Substitutions in a minibinder against a Maricaulis STAS/SEC14 domain-containing protein

The target was a STAS/SEC14 domain-containing protein from Maricaulis, possibly a single domain of it.

Target sequence: MYTEDGFELRPIGDTMEIYASGEQFHETRPPVIAAFQALTSRVPVTKVLCDVRLAAYILDPTELEMRARTTARALAGYRTALVCLANQHELMERTAGNIRSQGGTVELFSSKGAAREWLSGKDDCRSDAKAVSAV

Starting minibinder: MLSFKFSLEMYQSYPSISEALSPILAEIIRELLDGEPEEAEEYIEIFKEIWKKATPSERRKIREDMKVYYKKLRPLADEDAKKVFDIFYKIVMA

Backbone model:
């Protein structure tokens, strides 16, 4: 387990659970990516659950794009569930688009339960995921 | 039951009291957003044990965070979770 102010990494089975909270600035991303890579080099996972609902992203448009691309590069090899609020959709959809463009698998969810269910090996989007996508 | 929950062992591994409180606070809020008020109450009991040892400075940081969560996230919780949100808010702000 890795803990930093506003971030938590929890390897659980074959899944890395990532939790973000508080204000998130452009400068905070590189240490978290380094921690993710270090931890995944020791603990093999194939899946990621990333819950950002408690975070507030303080990013200008250039920083937002760079964050989406950098995060996607780190996550491209995983089946990734992004758990977010409606007001976080721009960053999360941009991140998801970047993951998909690199061959990764990703879906957005409004709850951890739906995300975990989808990660468990079901190929279809659940109703929670479709509802998030529709709004 | 999931294999990972906050436990006393996990919180005792944290370097400082404020470093333990922030993850517990966040977990409580996430359980409330997930419609799991009973799970949130379990974490609130752990929070309260650690909260007793916190300094005024550590408590101030947690109160600042809780004010933001209460304002922005409480409206998103279901009615049962809102009740627990309110009880917990009073504990933090007391």
């Amino acid at each position: 387990m890795y803990t930093e102010d506003g971030f938590e990494l929890r390897p659980i089975g074959d899944t890395m659970e990532i939790y973000a909270s508080g204000e998130q600035f452009h400068e905070t991303r590189p240490p978290v990516i380094a921690a993710f890579q270090a931890l995944t080099s020791r603990v093999p996972v194939t899946k990621v659950l990333c819950d950002v609902r408690l975070a507030a992203y303080i990013l200008d448009p250039t920083e937002l794009e760079m964050r989406a691309r950098t995060t996607a590069r780190a996550l491209a090899g995983y089946r990734t569930a992004l758990v977010c609020l409606a007001n976080q959709h721009e960053l999360m959809e941009r991140t998801a688009g970047n993951i998909r463009s690199q061959g990764g698998t990703v879906e957005l969810f409004s709850s951890k339960g739906a995300a975990r269910e989808w990660l468990s090996g079901k190929d279809d989007c659940r109703s929670d995921a479709k509802a998030v996508s529709a709004v | 039951m999931l294999s990972f929950k906050f436990s006393l062992e996990m919180y005792q591994s944290y370097p400082s009291i404020s470093e333990a409180l922030s993850p517990i606070l966040a977990e409580i809020i996430r359980e409330l957003l997930d419609g799991e008020p009973e799970e949130a109450e379990e974490y609130i009991e752990i929070f309260k044990e650690i909260w007793k040892k916190a300094t005024p400075s550590e408590r101030r940081k947690i109160r600042e965070d809780m004010k933001v969560y209460y304002k922005k996230l409480r409206p998103l919780a279901d009615e049962d979770a809102k009740k627990v949100f309110d009880i917990f808010y009073k504990i933090v702000m007391a």

All structures and binding effects described here were computed, and experiments would be needed to confirm them.

The first mutant combined L33Y in the binder's second helix with L76F in its fourth, and was a much poorer predicted binder than the starting design. L33 had rested against the target's R53, and L76 against the target's L85. The mutant could not be placed reliably on the target, so its contacts were unknown. Aromatic rings are bulkier and less adaptable than leucine, and one or both may have fitted badly.

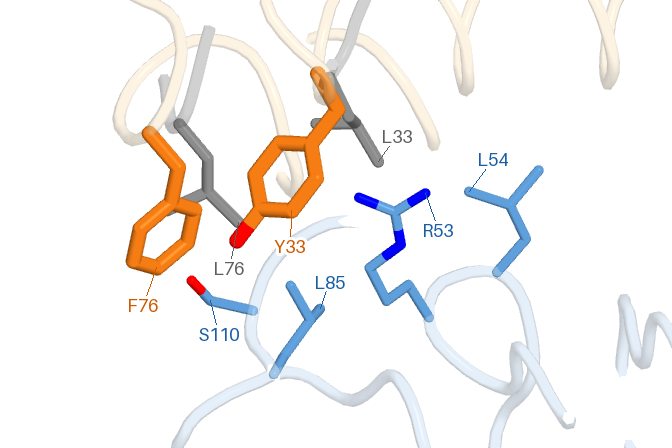
L33Y and L76F near target R53, L54 and L85, with old side chains in gray, new ones in orange and target residues in blue. Here and below, any dashes link polar atoms that lie close in one sampled model; the text goes by what most predictions agree on, which may be fewer bonds.

With L2R and R30Q, the binder was predicted to bind far more weakly. Position 2, in a loop, had no lasting hold on the target with either side chain. R30, in helix 2, had lain against target Y19 and L54, close to the positive charge of target R10. Glutamine kept the packing and removed that apparent repulsion, while the binder's Y14 lost touch with target M1. These changes did not readily explain so large a decline.

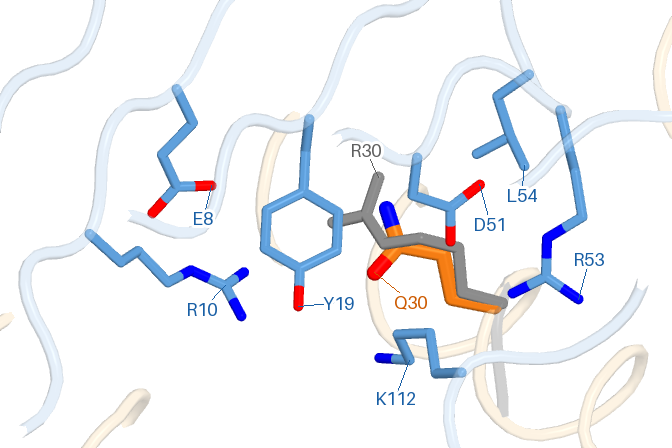
R30Q with target R10, Y19, L54 and K112.

Pairing L2R with R30K also gave a much poorer predicted binder. Lysine preserved the charge at position 30 but lacked arginine's flat guanidinium group, which may have suited the surface formed by target Y19 and L54. No dependable model of the complex emerged to check this. Since this mutant and the previous one shared L2R, that substitution could also have been responsible.

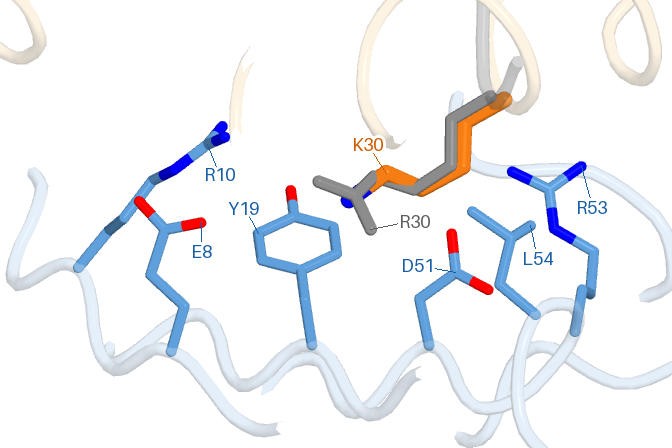
R30K with target R10, Y19 and L54.

A26I and L73R together were predicted to weaken binding greatly. The binder's A26, in helix 2, had only grazed target L54, while its L73, in helix 4, had sat against that same leucine. The mutant's position on the target was too uncertain to interpret. A charge beside a hydrophobic side chain could have been costly, as could a stiff, branched isoleucine in place of alanine.

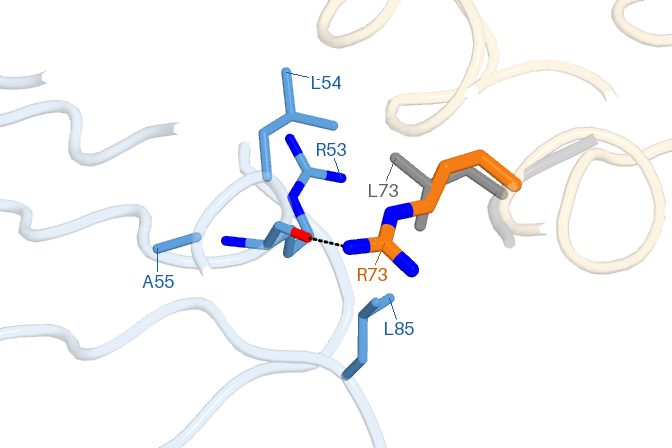
L73R with target R53, L54, A55 and L85.

The mutant carrying L33Q and Y69H was a far poorer predicted binder than the starting design. Where L33 had pressed against target R53, glutamine only brushed R53 and L85. Histidine at position 69, in helix 4, still met target L54, though with a smaller, more polar ring. An arginine such as R53 has a hydrocarbon stem that can pair with leucine, so reduced nonpolar contact at either site was a plausible cause.

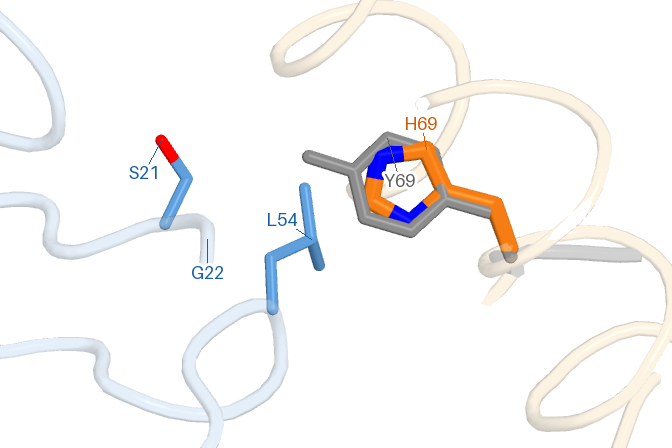
Y69H with target S21, G22 and L54.

L2D with R30I was predicted to bind more weakly. The new aspartate made only glancing contact with target I12 and G13. Isoleucine retained R30's contacts with target Y19 and L54, added one with K112 and removed the positive charge near R10, but the binder's Y14 again left target M1. An apparently tidier arrangement of charges at position 30 was not enough to improve this mutant.

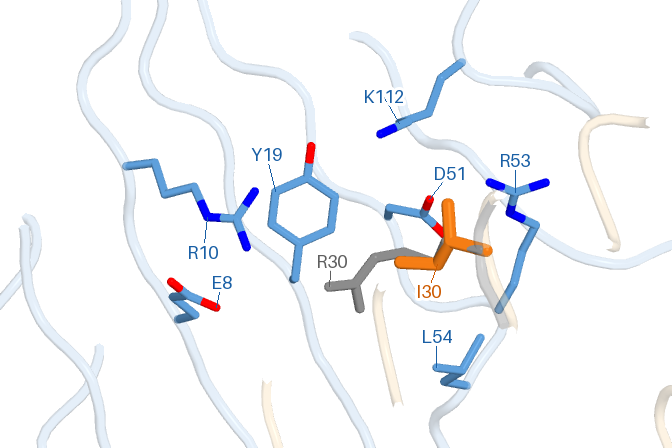
R30I with target R10, Y19, L54 and K112.

Next came A26K with K72R, which made a better predicted binder. Unlike the short alanine, K26 lay along target L54 and S21 and hydrogen-bonded to the serine. In helix 4, K72 had made no consistent contact, whereas R72 hydrogen-bonded to the backbone of target R53, L54 and A55. A guanidinium group can donate to several carbonyls at once, which probably suited this exposed loop.

Either substitution or both could have supplied the gain, which came despite the loss of binder Y14's contact with target M1 and binder E27's salt bridge to target K112. This mutant became the current lead, and both substitutions were carried forward.

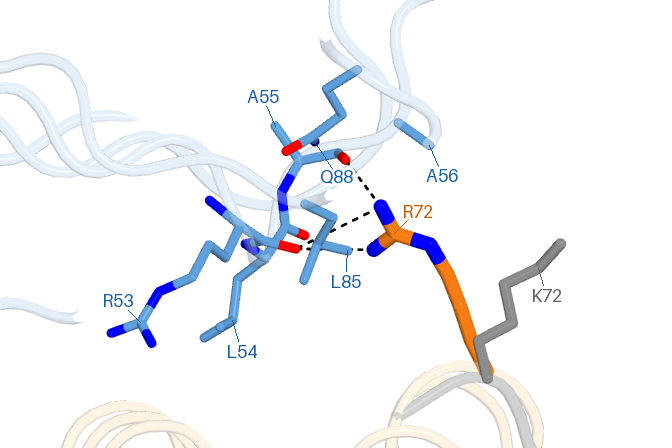
K72R with target R53, L54, A55 and A56.

Adding F6R and E27D gave a mutant predicted to bind more tightly than the current lead. Position 6, in helix 1, did not engage the target before or after. In helix 2, the shorter D27 kept the salt bridge that E27 had made with target R10, although it also sat near the negative charge of target E8. Aspartate might have held that bridge with less flexibility, but the contacts gave no clear reason for the gain. Both substitutions were kept in what became the current lead.

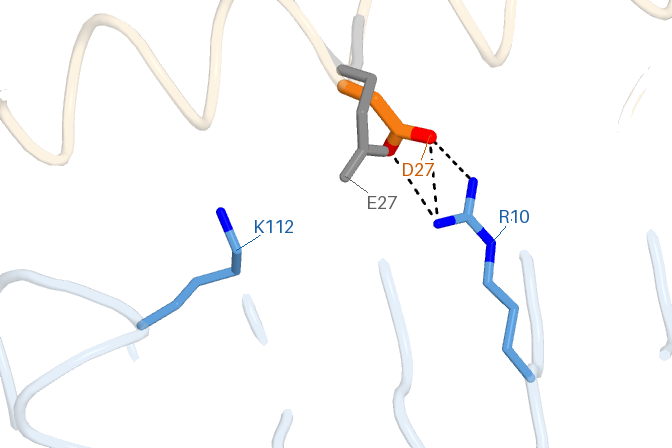
E27D with target R10 and K112.

K5M and E19I left predicted binding about the same. These binder positions, in helices 1 and 2 respectively, had no persistent contact with the target in either form. Exchanging their charges for hydrophobic side chains offered no evident benefit, and neither substitution was retained.

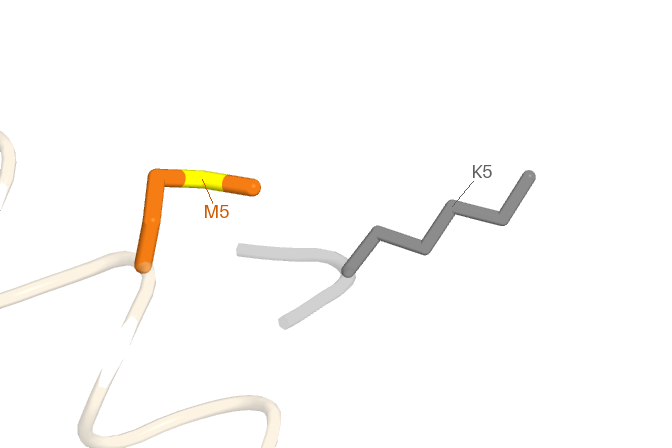
K5M, with the old binder laid onto the new pose and no target residue near enough to draw.

A mutant with R30L and E31D was a poorer predicted binder than the current lead. Leucine touched target Y19, R53 and L54, so position 30 remained in the interface. Its neighbor E31 had formed a salt bridge with target K112, which the shorter aspartate scarcely reached. The binder's L73 also lost contact with target L54. Keeping a charge while shortening its reach may have been part of the cost.

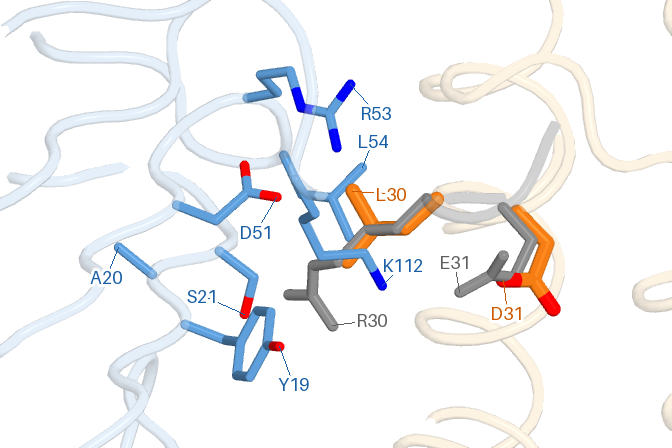
R30L and E31D with target Y19, R53, L54 and K112.

P23Y combined with L73D was predicted to bind more weakly. In helix 2, tyrosine kept proline's contact with target E8 and extended to T3. Aspartate at position 73, however, only skimmed target R53, L54 and L85, where leucine had been seated against L54. The binder's K26 no longer lay against target S21, and its R72 lost the backbone hydrogen bonds to R53 and A55. Together with the earlier L73R mutant, this suggested that a charge of either sign suited position 73 poorly, though neither was tested alone.

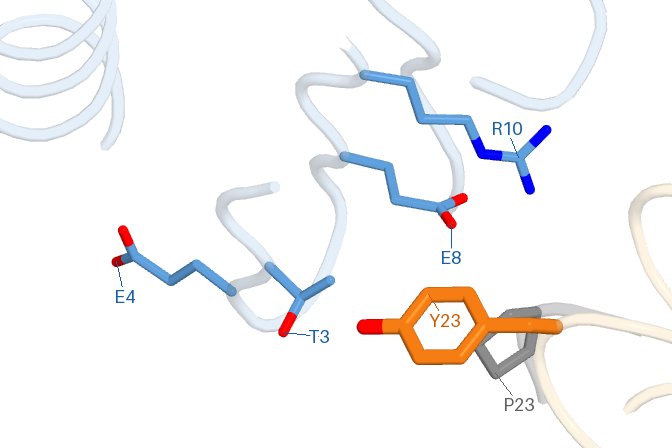
P23Y with target T3, E8 and R10.

Predicted binding was far weaker with D27S and E31R. The binder's D27 and E31 had formed salt bridges with target R10 and K112 respectively, and neither replacement held on to the target. The binder settled in a different position, losing the contacts of its M10 with target M1 and its D34 with target S111. Removing one negative charge and reversing another probably spoiled the match to this positive patch.

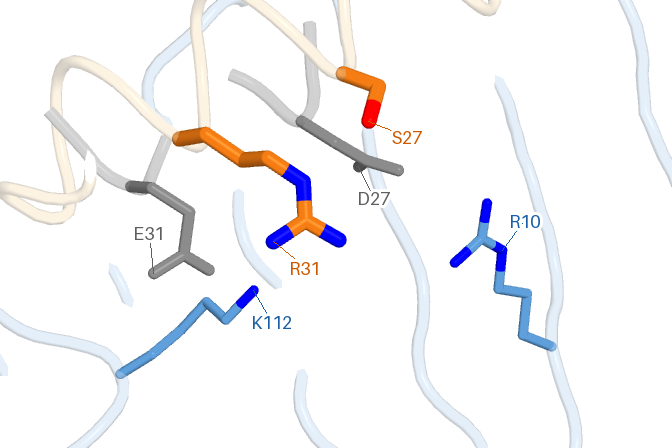
D27S and E31R with target R10 and K112.

R72Q and L76P, both in helix 4, produced a poorer predicted binder. Glutamine made none of arginine's hydrogen bonds to the target backbone from R53 to A55, and proline gave up leucine's contact with target L85. The binder's L73 also came away from target L54. Proline lacks the amide hydrogen that a helix needs, so local distortion may have added to these direct losses.

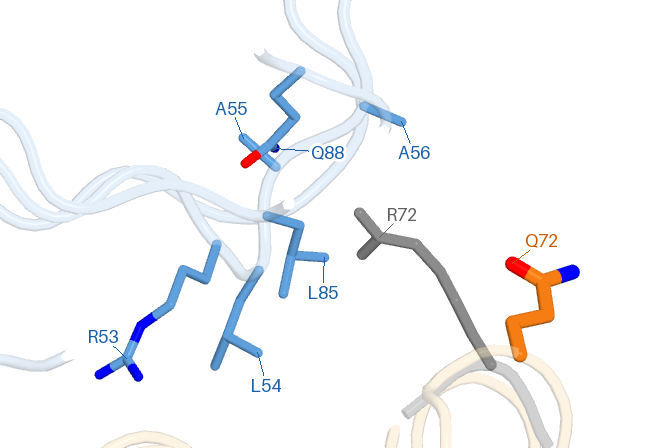
R72Q with target R53, L54, A55 and L85.

The mutant with Y14H and D34E was predicted to bind much more weakly than the current lead. Y14, in a binder loop, had touched target M1 and hydrogen-bonded to target E8, and histidine did neither. In helix 2, D34 had formed salt bridges with target R53 and K112, lain against S111 and K112, and hydrogen-bonded to the K112 backbone.

Glutamate kept most of this and reached the backbone of target G113, but lost the K112 salt bridge, as did the binder's E31. The longer acid may have disturbed the arrangement around K112, although the loss of tyrosine could have mattered just as much.

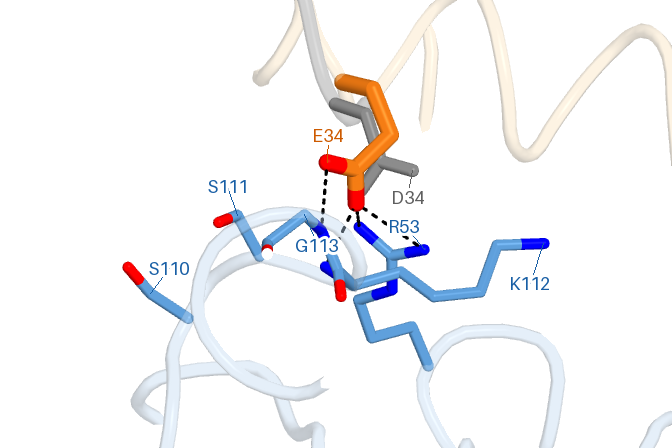
D34E with target R53, S111, K112 and G113.

Y11F with R30Q was a far poorer predicted binder. Neither aromatic residue at position 11, in helix 1, engaged the target. Q30 stayed against target Y19 and L54 and gained a hydrogen bond to K112, but the binder's E31 lost its salt bridge to that lysine and its M10 lost target M1. The new hydrogen bond may have been a poor exchange for these contacts.

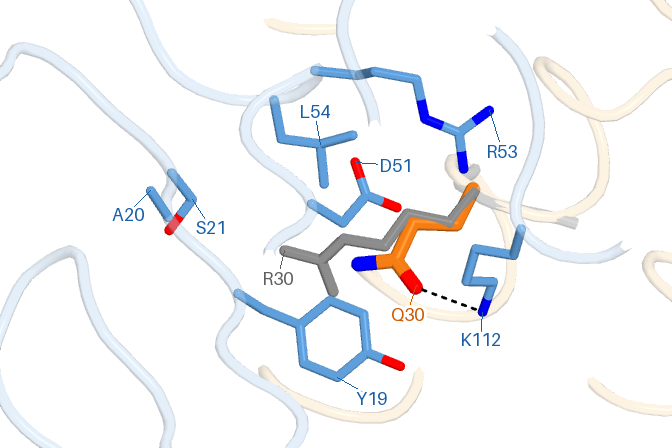
R30Q with target Y19, L54 and K112.

Y11E and R30V likewise gave much weaker predicted binding. Position 11 remained out of contact, so any effect there was presumably indirect. The short valine touched target L54 and K112 but no longer reached Y19. Losing Y19 could not be the whole explanation at position 30, since glutamine, isoleucine and leucine had all kept that contact in mutants that also declined.

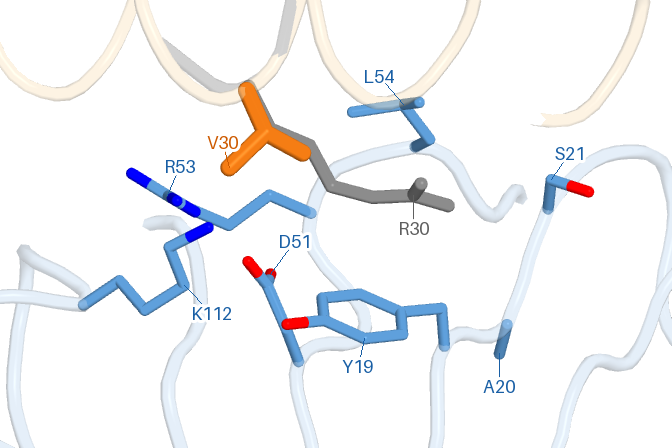
R30V with target Y19, L54 and K112.

The best design overall carried F6R, A26K, E27D and K72R. It was a far better predicted binder than the starting design, and its interface was modelled with confidence.

Final minibinder: MLSFKRSLEMYQSYPSISEALSPILKDIIRELLDGEPEEAEEYIEIFKEIWKKATPSERRKIREDMKVYYKRLRPLADEDAKKVFDIFYKIVMA

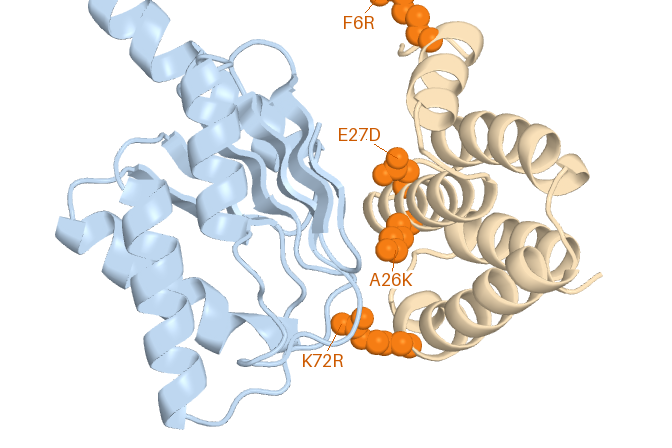
The final complex, with the target in pale blue, the binder in pale orange and the side chains that differ from the start as orange spheres.

The predictions favored a binder that surrounded target L54 with nonpolar surface, supplied by I29, Y69, L73 and the stems of K26 and R30, with L33 against target R53 and L76 against target L85. Beside this patch they favored long hydrogen-bond donors: K26 for target S21 and R72 for the backbone from R53 to A55. The target's positive charges were best met by acids of suitable length, with D27 facing R10, E31 facing K112, and D34 between R53 and K112. At the edge, the binder's M10 and Y14 covered target M1, and Y14 hydrogen-bonded to target E8.

The predictions disfavored mutants with a charge at binder position 73, aromatic or polar replacements for L33, phenylalanine or proline at 76, histidine at 14 or 69, or loss of the acids at 27 and 31. Every mutant lacking R30 also fared worse, despite that arginine's closeness to target R10. Because all substitutions were made in pairs, these preferences were inferences about each position, and none was established in isolation.